A tyrosine on one helix of the target, a PTS EIIA type-4 domain-containing protein from Bacilli, offered its broad ring to the binder. Nearby lay a second tyrosine, a nonpolar patch edged by acidic residues, and a loop bearing a phenylalanine.

Target sequence: MIGMQIISHGELSQGIVHSLQMIIGETQQMAFDTLAENEEVDSFLQKILDQSRKLDRGHGVLVFVDMFGATPYNCAYYNSQFFDPNHYQIVAGFNLPLVIEAIMQREQMSLSQLVAHLRQAAIDTIVFQDKYE

Starting minibinder, 65 residues: MTPEERALAYFRRFLRAVQASMRDPGERPALRDLLREIDAFNAANPGAPLPEPPLAVARNEFGIP

The predicted pose of the binder on its target:
């Protein structure tokens, strides 16, 4: 199945994984990585690359990063050069329902199909109260 | 240093400058100056440039031409 990697400044990615495990139980082929305040760039680059490689077991890896254009994004983008495009895709920005949707669908789709699906699903992961008035 | 090693050194500086600019708007001129330096490096080293998409994202996010 498609591997999933969640990368953030600080413990956001860890918190998402913890909350997800409370809702849907243990999940396989998924990991979080955190950027510490003073973490060296080369160490962070290698850490997240090694994790991405471990998570790709033949169907690719979907990499969630917390913030477009920030260090997790730029480092994930830098590492994309070491993968076939069909094996590595980045989604910048996530919330708990978006990550859950990815997990629920990743066995039904190729990586490119999953990304296209999440692009369509993302708008409905945040609901404003006026939708039901 | 090889062009590839120089590119990675620029990438490290770029990451620090983006982070500094997120923390403090007063750091934006330094990011602008660095992006000009990176543009010159990429022009002089077409075989080992820094990738453009991260640079373009930073320009857009911080209003740098």
């Amino acid at each position: 199945m498609i591997g999933m990697q969640i990368i953030s400044h600080g413990e956001l990615s860890q918190g998402i994984v913890h909350s997800l495990q409370m809702i849907i139980g243990e999940t396989q082929q998924m990991a979080f990585d955190t950027l510490a305040e003073n973490e060296e760039v080369d160490s962070f680059l290698q850490k997240i690359l090694d994790q991405s490689r471990k998570l790709d077991r033949g169907h690719g890896v979907l990499v969630f990063v917390d913030m477009f254009g920030a260090t997790p994004y730029n480092c994930a983008y830098y590492n994309s050069q070491f993968f076939d495009p069909n094996h590595y895709q980045i989604v910048a920005g996530f919330n708990l329902p978006l990550v859950i949707e990815a997990i629920m669908q990743r066995e039904q789709m190729s990586l490119s199909q999953l990304v296209a699906h999440l692009r369509q699903a993302a708008i409905d992961t945040i609901v404003f109260q006026d939708k039901y008035e | 240093m090889t062009p590839e090693e120089r590119a990675l050194a620029y990438f490290r500086r770029f990451l620090r400058a983006v982070q500094a600019s997120m923390r403090d708007p007063g750091e934006r001129p330094a990011l602008r100056d660095l992006l000009r330096e990176i543009d010159a490096f990429n022009a002089a080293n077409p075989g080992a440039p820094l990738p453009e998409p991260p640079l373009a994202v930073a320009r857009n996010e911080f209003g740098i031409p």

That first tyrosine, target Tyr78, lay against Leu8 and Phe11 of the binder's helix 1, while binder helix 3 met target Tyr77 and Phe68. All structures and effects on binding described here are a prediction model's plausible estimates, not measurements. Each design was made from the best one so far, the incumbent, and compared with it. All mutations were in the binder.

## Design 1

Pro53→Leu replaced a helix 3 proline that rested against target Tyr77. Predicted affinity was lower. The variant could not be placed reliably on the target, so its contacts were unknown. Proline's compact ring often sits well on an aromatic face, and the longer leucine may have fitted less neatly.

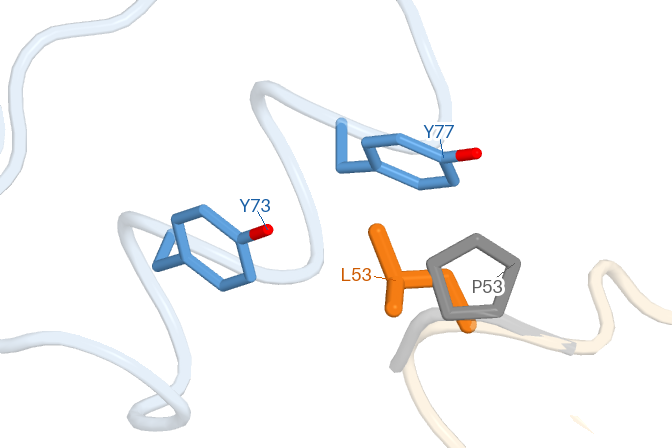
Pro53→Leu beside target Tyr73 and Tyr77, with the old side chain gray, the new one orange and target residues blue. Dashes in these pictures mark polar contacts in a single prediction; only those that persist from model to model count as bonds in the text.

## Design 2

Leu15→Phe/Gln19→Met/Glu61→Gln altered helices 1 and 3. Leu15 had contacted target Val41 and Asn74, Gln19 had grazed target His9 and Thr71, and Glu61 had no consistent partner. The combination was predicted to be damaging, and no dependable binding geometry emerged. Phenylalanine may have crowded position 15, although the mutations were not tested separately.

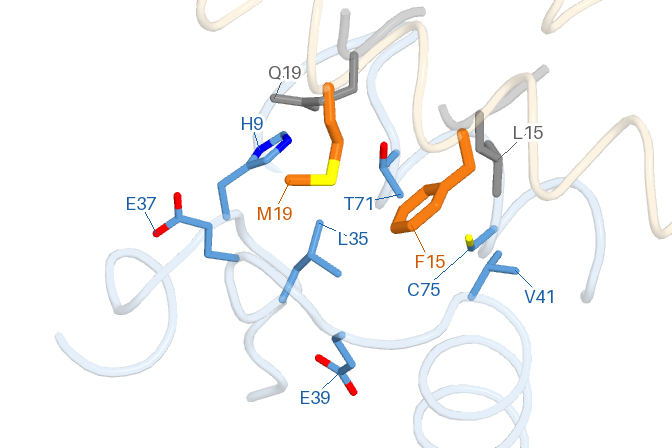
Leu15→Phe and Gln19→Met among target residues including His9, Val41 and Thr71.

## Design 3

In Arg12→Phe/Pro53→Leu, the helix 1 arginine had lain against target Val41 and formed a salt bridge with target Asp42, and the proline had met target Tyr77. Predicted affinity fell, and the binder's placement was uncertain. Phenylalanine cannot pair with a carboxylate, but Pro53→Leu was already unfavorable alone, so the cost at position 12 remained unclear.

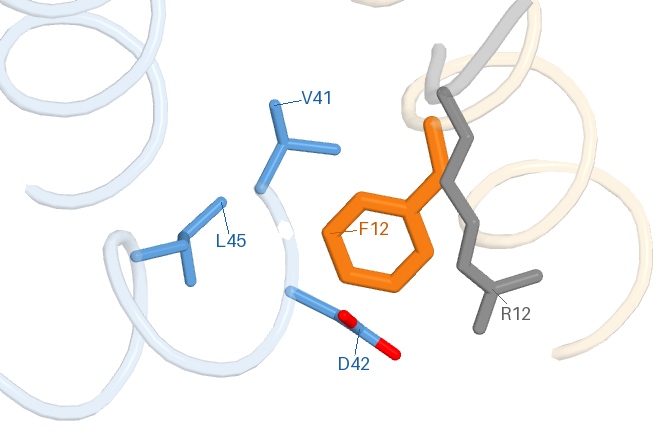
Arg12→Phe with target Val41, Asp42 and Leu45.

## Design 4

Met22→Val/Arg23→Leu changed neighbors late in helix 1, where Met22 touched target Ala70 and Arg23 paired with target Glu37. This design had lower predicted affinity and no well-defined position on the target. A shorter reach toward Ala70, the removal of a complementary charge, or both could have been responsible.

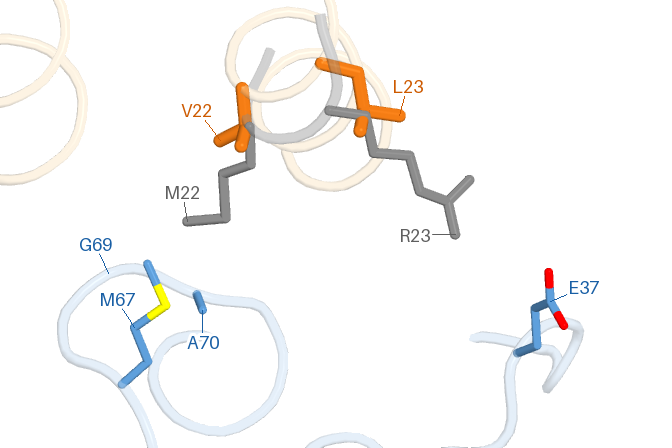
Met22→Val/Arg23→Leu near target Glu37, Met67, Gly69 and Ala70.

## Design 5

Arg12→Gly/Leu15→Arg replaced two helix 1 residues that shared target Val41, the first also pairing with target Asp42 and the second contacting target Asn74. The pair was predicted to be damaging. No trustworthy complex was obtained, but glycine tends to loosen helices, and a charge at position 15 would plausibly sit poorly against valine.

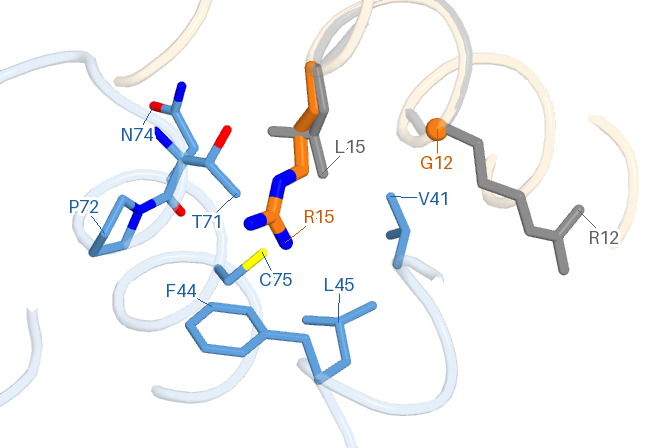
Arg12→Gly/Leu15→Arg laid onto the incumbent's pose, with target residues including Val41, Leu45 and Asn74.

## Design 6

Phe14→Ser/Val57→Leu exchanged a helix 1 ring that only brushed target Asn74 and a helix 3 valine that leaned on target Phe68. Predicted affinity was below the incumbent's, and the new contacts could not be assigned. Serine may have weakened the support for helix 1, or leucine may have been too long beside the target loop.

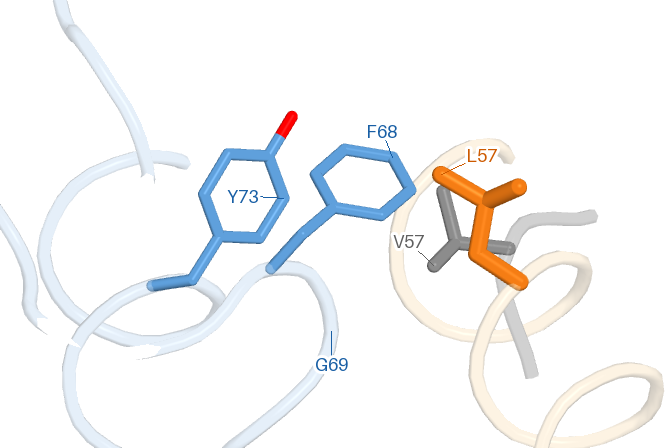
Val57→Leu beside target Phe68, Gly69 and Tyr73.

## Design 7

Phe14→Gln/Met22→Phe put a polar residue where Phe14 had skimmed target Asn74 and a rigid ring where Met22 had met target Ala70. Together they lowered predicted affinity and left the binding mode unresolved. The loss of Phe14, shared with design 6, was a possible cause, though neither design isolated it.

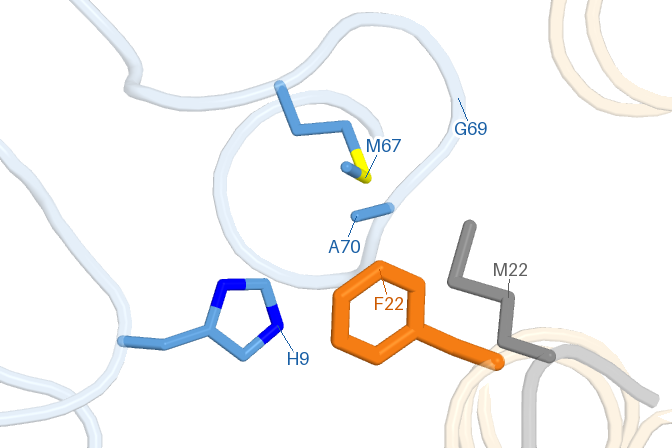
Met22→Phe with target His9, Met67, Gly69 and Ala70.

## Design 8

Leu15→Val shortened the helix 1 side chain lying against target Val41 and Asn74. Predicted affinity was much higher, and this design became the incumbent. Val15 kept the Val41 contact and met target Thr71, while binder Phe14 settled against target Asn74 and binder Gln19 formed a hydrogen bond with Thr71. The smaller, still nonpolar residue probably let the helix seat more closely, bringing its neighbors into play.

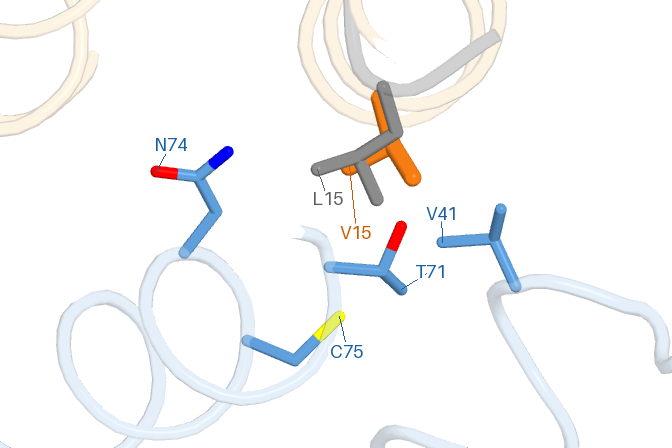
Leu15→Val among target Val41, Thr71, Asn74 and Cys75.

## Design 9

Phe11→Asn/Val15→Asn/Pro51→Glu made three nonpolar positions polar. Phe11 had spanned target Leu45, Asn74, Cys75 and Tyr78, Val15 had touched target Val41 and Thr71, and the loop residue Pro51 had met target Tyr77 and Tyr78. The set was predicted to be severely damaging, with no credible docked arrangement. Stripping so much hydrophobic surface from the interface was the likely reason.

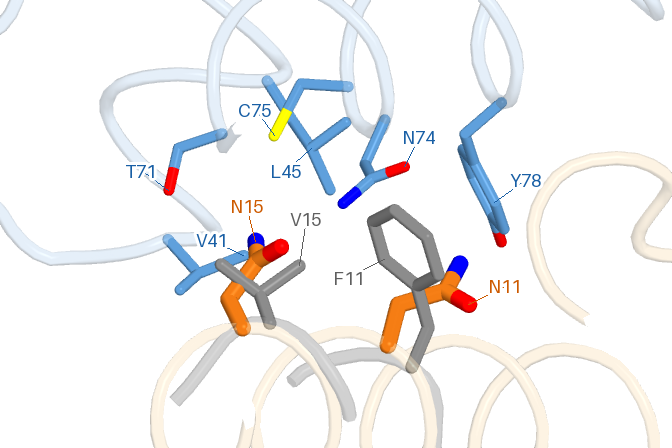
Phe11→Asn and Val15→Asn laid onto the incumbent's pose, with target residues including Val41, Leu45 and Tyr78.

## Design 10

Ala7→Lys/Glu61→Arg placed long, basic side chains at positions in helices 1 and 3 that had lacked stable target contacts. The pair was predicted to be advantageous and was carried forward. Lys7 lay along target Tyr78 and hydrogen-bonded to target Gln81, while Arg61 hydrogen-bonded to the backbone of target Phe68. Their reach apparently extended the interface at both edges, though the share of each was unknown.

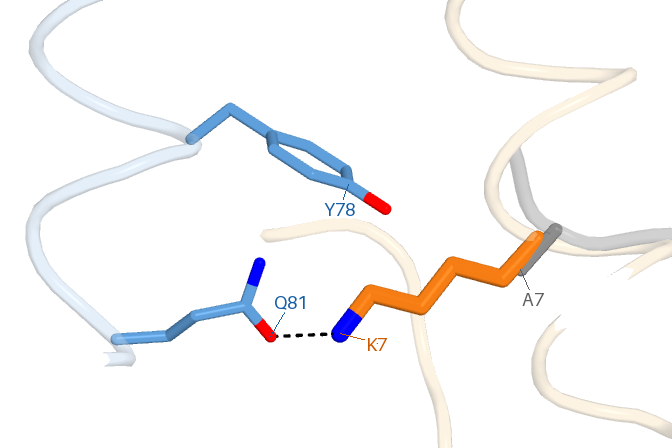
Ala7→Lys with target Tyr78 and Gln81.

## Design 11

Arg16→Lys/Arg28→Ile/Val57→Ala changed one residue in each helix. Arg16 had formed a salt bridge with target Glu40, Arg28 had no regular target partner, and Val57 had touched target Phe68 and Gly69. Predicted affinity was higher, and all three mutations were kept.

Lys16 only grazed target Val41, Ile28 made no lasting contact, and Ala57 still met Phe68. Binder Pro54 gained target Asn74, and binder Arg23 recovered its salt bridge with target Glu37, which had lapsed in the previous incumbent. Alanine may have let helix 3 settle closer, but it was not tested alone.

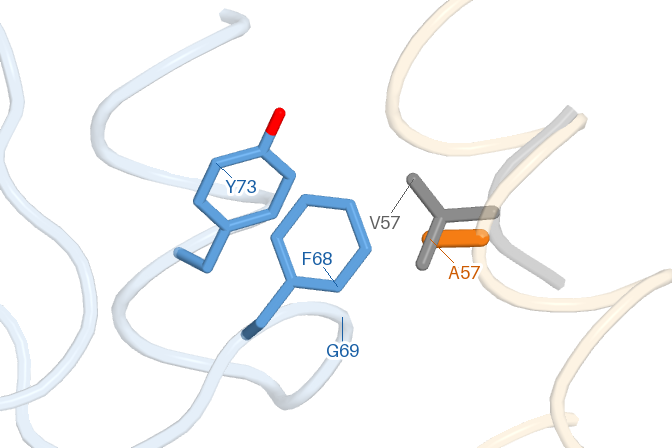
Val57→Ala beside target Phe68, Gly69 and Tyr73.

## Design 12

Phe11→Leu/Pro54→Ile replaced the ring nestled among target Val41, Leu45, Asn74, Cys75 and Tyr78 and a helix 3 proline lying on target Asn74 and Tyr77. Predicted affinity was much lower. The binder shifted, placing Leu11 on target Tyr77 and Tyr78 and Ile54 on target Phe68 and Tyr73. Despite new contacts elsewhere, binder Lys7 lost target Tyr78 and Gln81, and binder Arg12 left Val41. Hydrophobicity without the original shapes seemed insufficient to hold the binder in register.

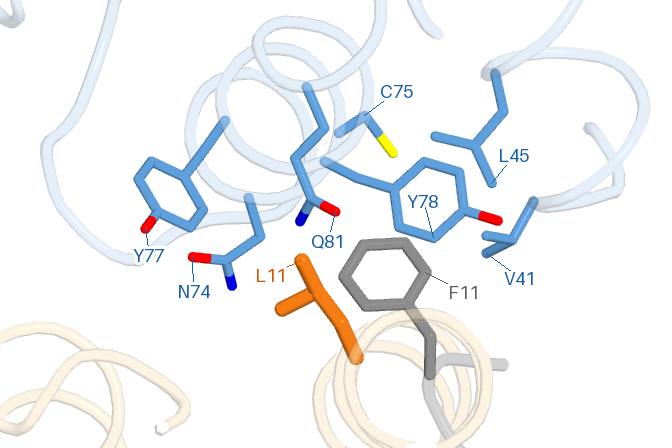
Phe11→Leu among target residues including Leu45, Asn74, Tyr77 and Tyr78.

## Design 13

Lys7→Leu/Arg61→Glu removed the lysine that met target Tyr78 and Gln81 and the arginine bonded to the backbone of target Phe68. The change was predicted to be damaging. Neither replacement engaged the target consistently, and binder Pro54 lost target Asn74. Neither new side chain ordinarily donates a hydrogen bond, which supported the interpretation of design 10 without separating the two positions.

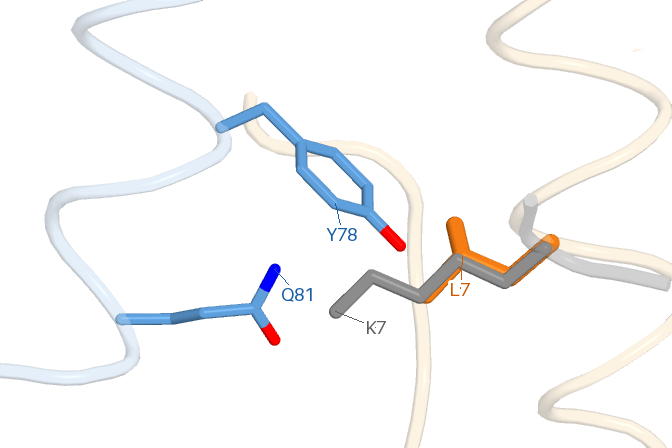
Lys7→Leu with target Tyr78 and Gln81.

## Design 14

Pro53→Ile put a branched side chain where proline had rested on target Tyr77. It lowered predicted affinity. Ile53 scarcely reached that ring, binder Pro51 lost it too, and binder Val15 parted from target Thr71. New contacts from binder Glu52 to target Tyr78 and Gln81, and from binder Ala57 to target Tyr73, evidently did not compensate. As with leucine, extra bulk here probably disturbed the fit.

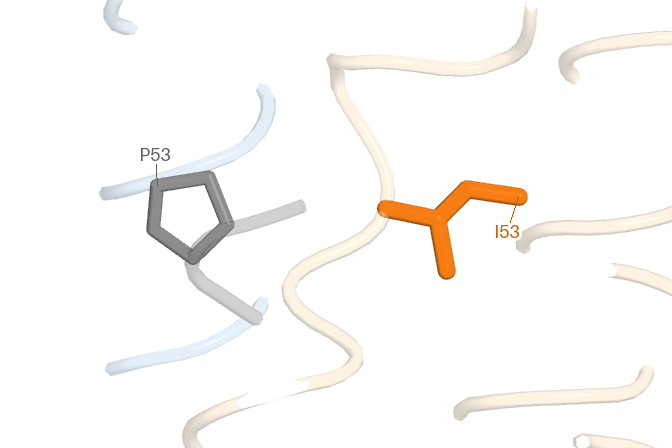
Pro53→Ile with the old binder laid onto the new pose and no target residue near enough to be drawn.

## Design 15

In Lys7→Phe/Leu8→Val/Pro54→Ile, both helix 1 residues had contacted target Tyr78, Lys7 also bonding to target Gln81, and Pro54 had met target Asn74 and Tyr77. Predicted affinity dropped sharply. Phe7 kept Tyr78 without the Gln81 bond, Val8 hardly reached Tyr78, and Ile54 retained the proline's partners. Binder Phe11 and Arg12 lost target Val41, and binder Arg23 lost target Glu37. This suggested a loosening along helix 1 that could not be traced to one mutation.

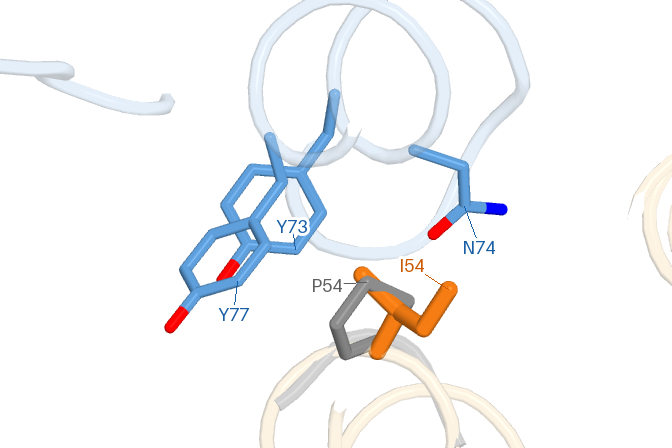
Pro54→Ile beside target Tyr73, Asn74 and Tyr77.

## Design 16

Leu8→Arg/Pro53→Gly/Ala57→Val changed residues that had touched target Tyr78, Tyr77 and Phe68, respectively. The combination was predicted to be tolerated, with about the same affinity, and the incumbent was retained. Arg8 lay against target Leu45 and Tyr78 and formed a salt bridge with target Asp42. Gly53 only brushed Tyr77, Val57 met target Phe68 and Gly69, and binder Phe11 lost target Val41. The new charge pair may have offset the lost packing.

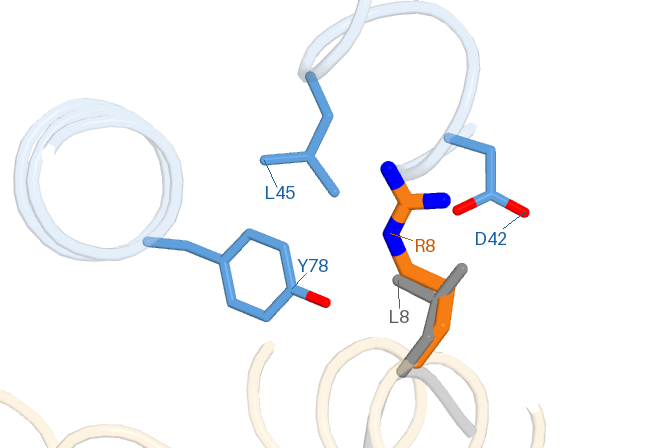
Leu8→Arg with target Asp42, Leu45 and Tyr78.

## The final design and the target's preferences

Design 11 was the best overall, with much higher predicted affinity than the start and a confidently modelled interface. It carried Ala7→Lys/Leu15→Val/Arg16→Lys/Arg28→Ile/Val57→Ala/Glu61→Arg.

Final sequence: MTPEERKLAYFRRFVKAVQASMRDPGEIPALRDLLREIDAFNAANPGAPLPEPPLAAARNRFGIP

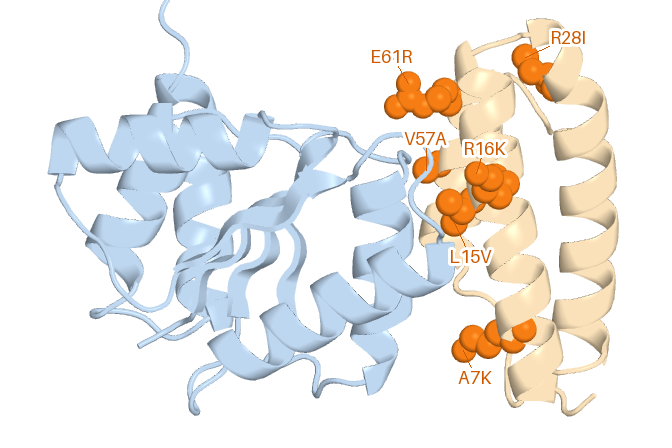
The final complex, with the target pale blue, the binder pale orange and side chains that differ from the start as orange spheres.

The predictions favored a nonpolar center on binder helix 1: an aromatic Phe11 between target Val41, Leu45 and Tyr78, Phe14 against target Asn74, and a small Val15, the only improvement isolated by a single mutation. Position 8 appeared to need enough length to reach Tyr78, and Met22 covered target Ala70. Compact residues suited the rest of the site, with binder Pro51, Pro53 and Pro54 around target Tyr77 and Ala57 against target Phe68.

Around this center, the predictions favored hydrogen-bond donors at binder positions 7, 19 and 61, facing target Gln81, Thr71 and the Phe68 backbone, and arginines at 12 and 23, facing target Asp42 and Glu37. They most directly disfavored bulky aliphatic residues at position 53. On the weaker evidence of combined mutations, they also argued against polar residues at 11, 14 or 15, large ones at 15, isoleucine at 54, and removal of the Phe11 ring or the donors at the edges.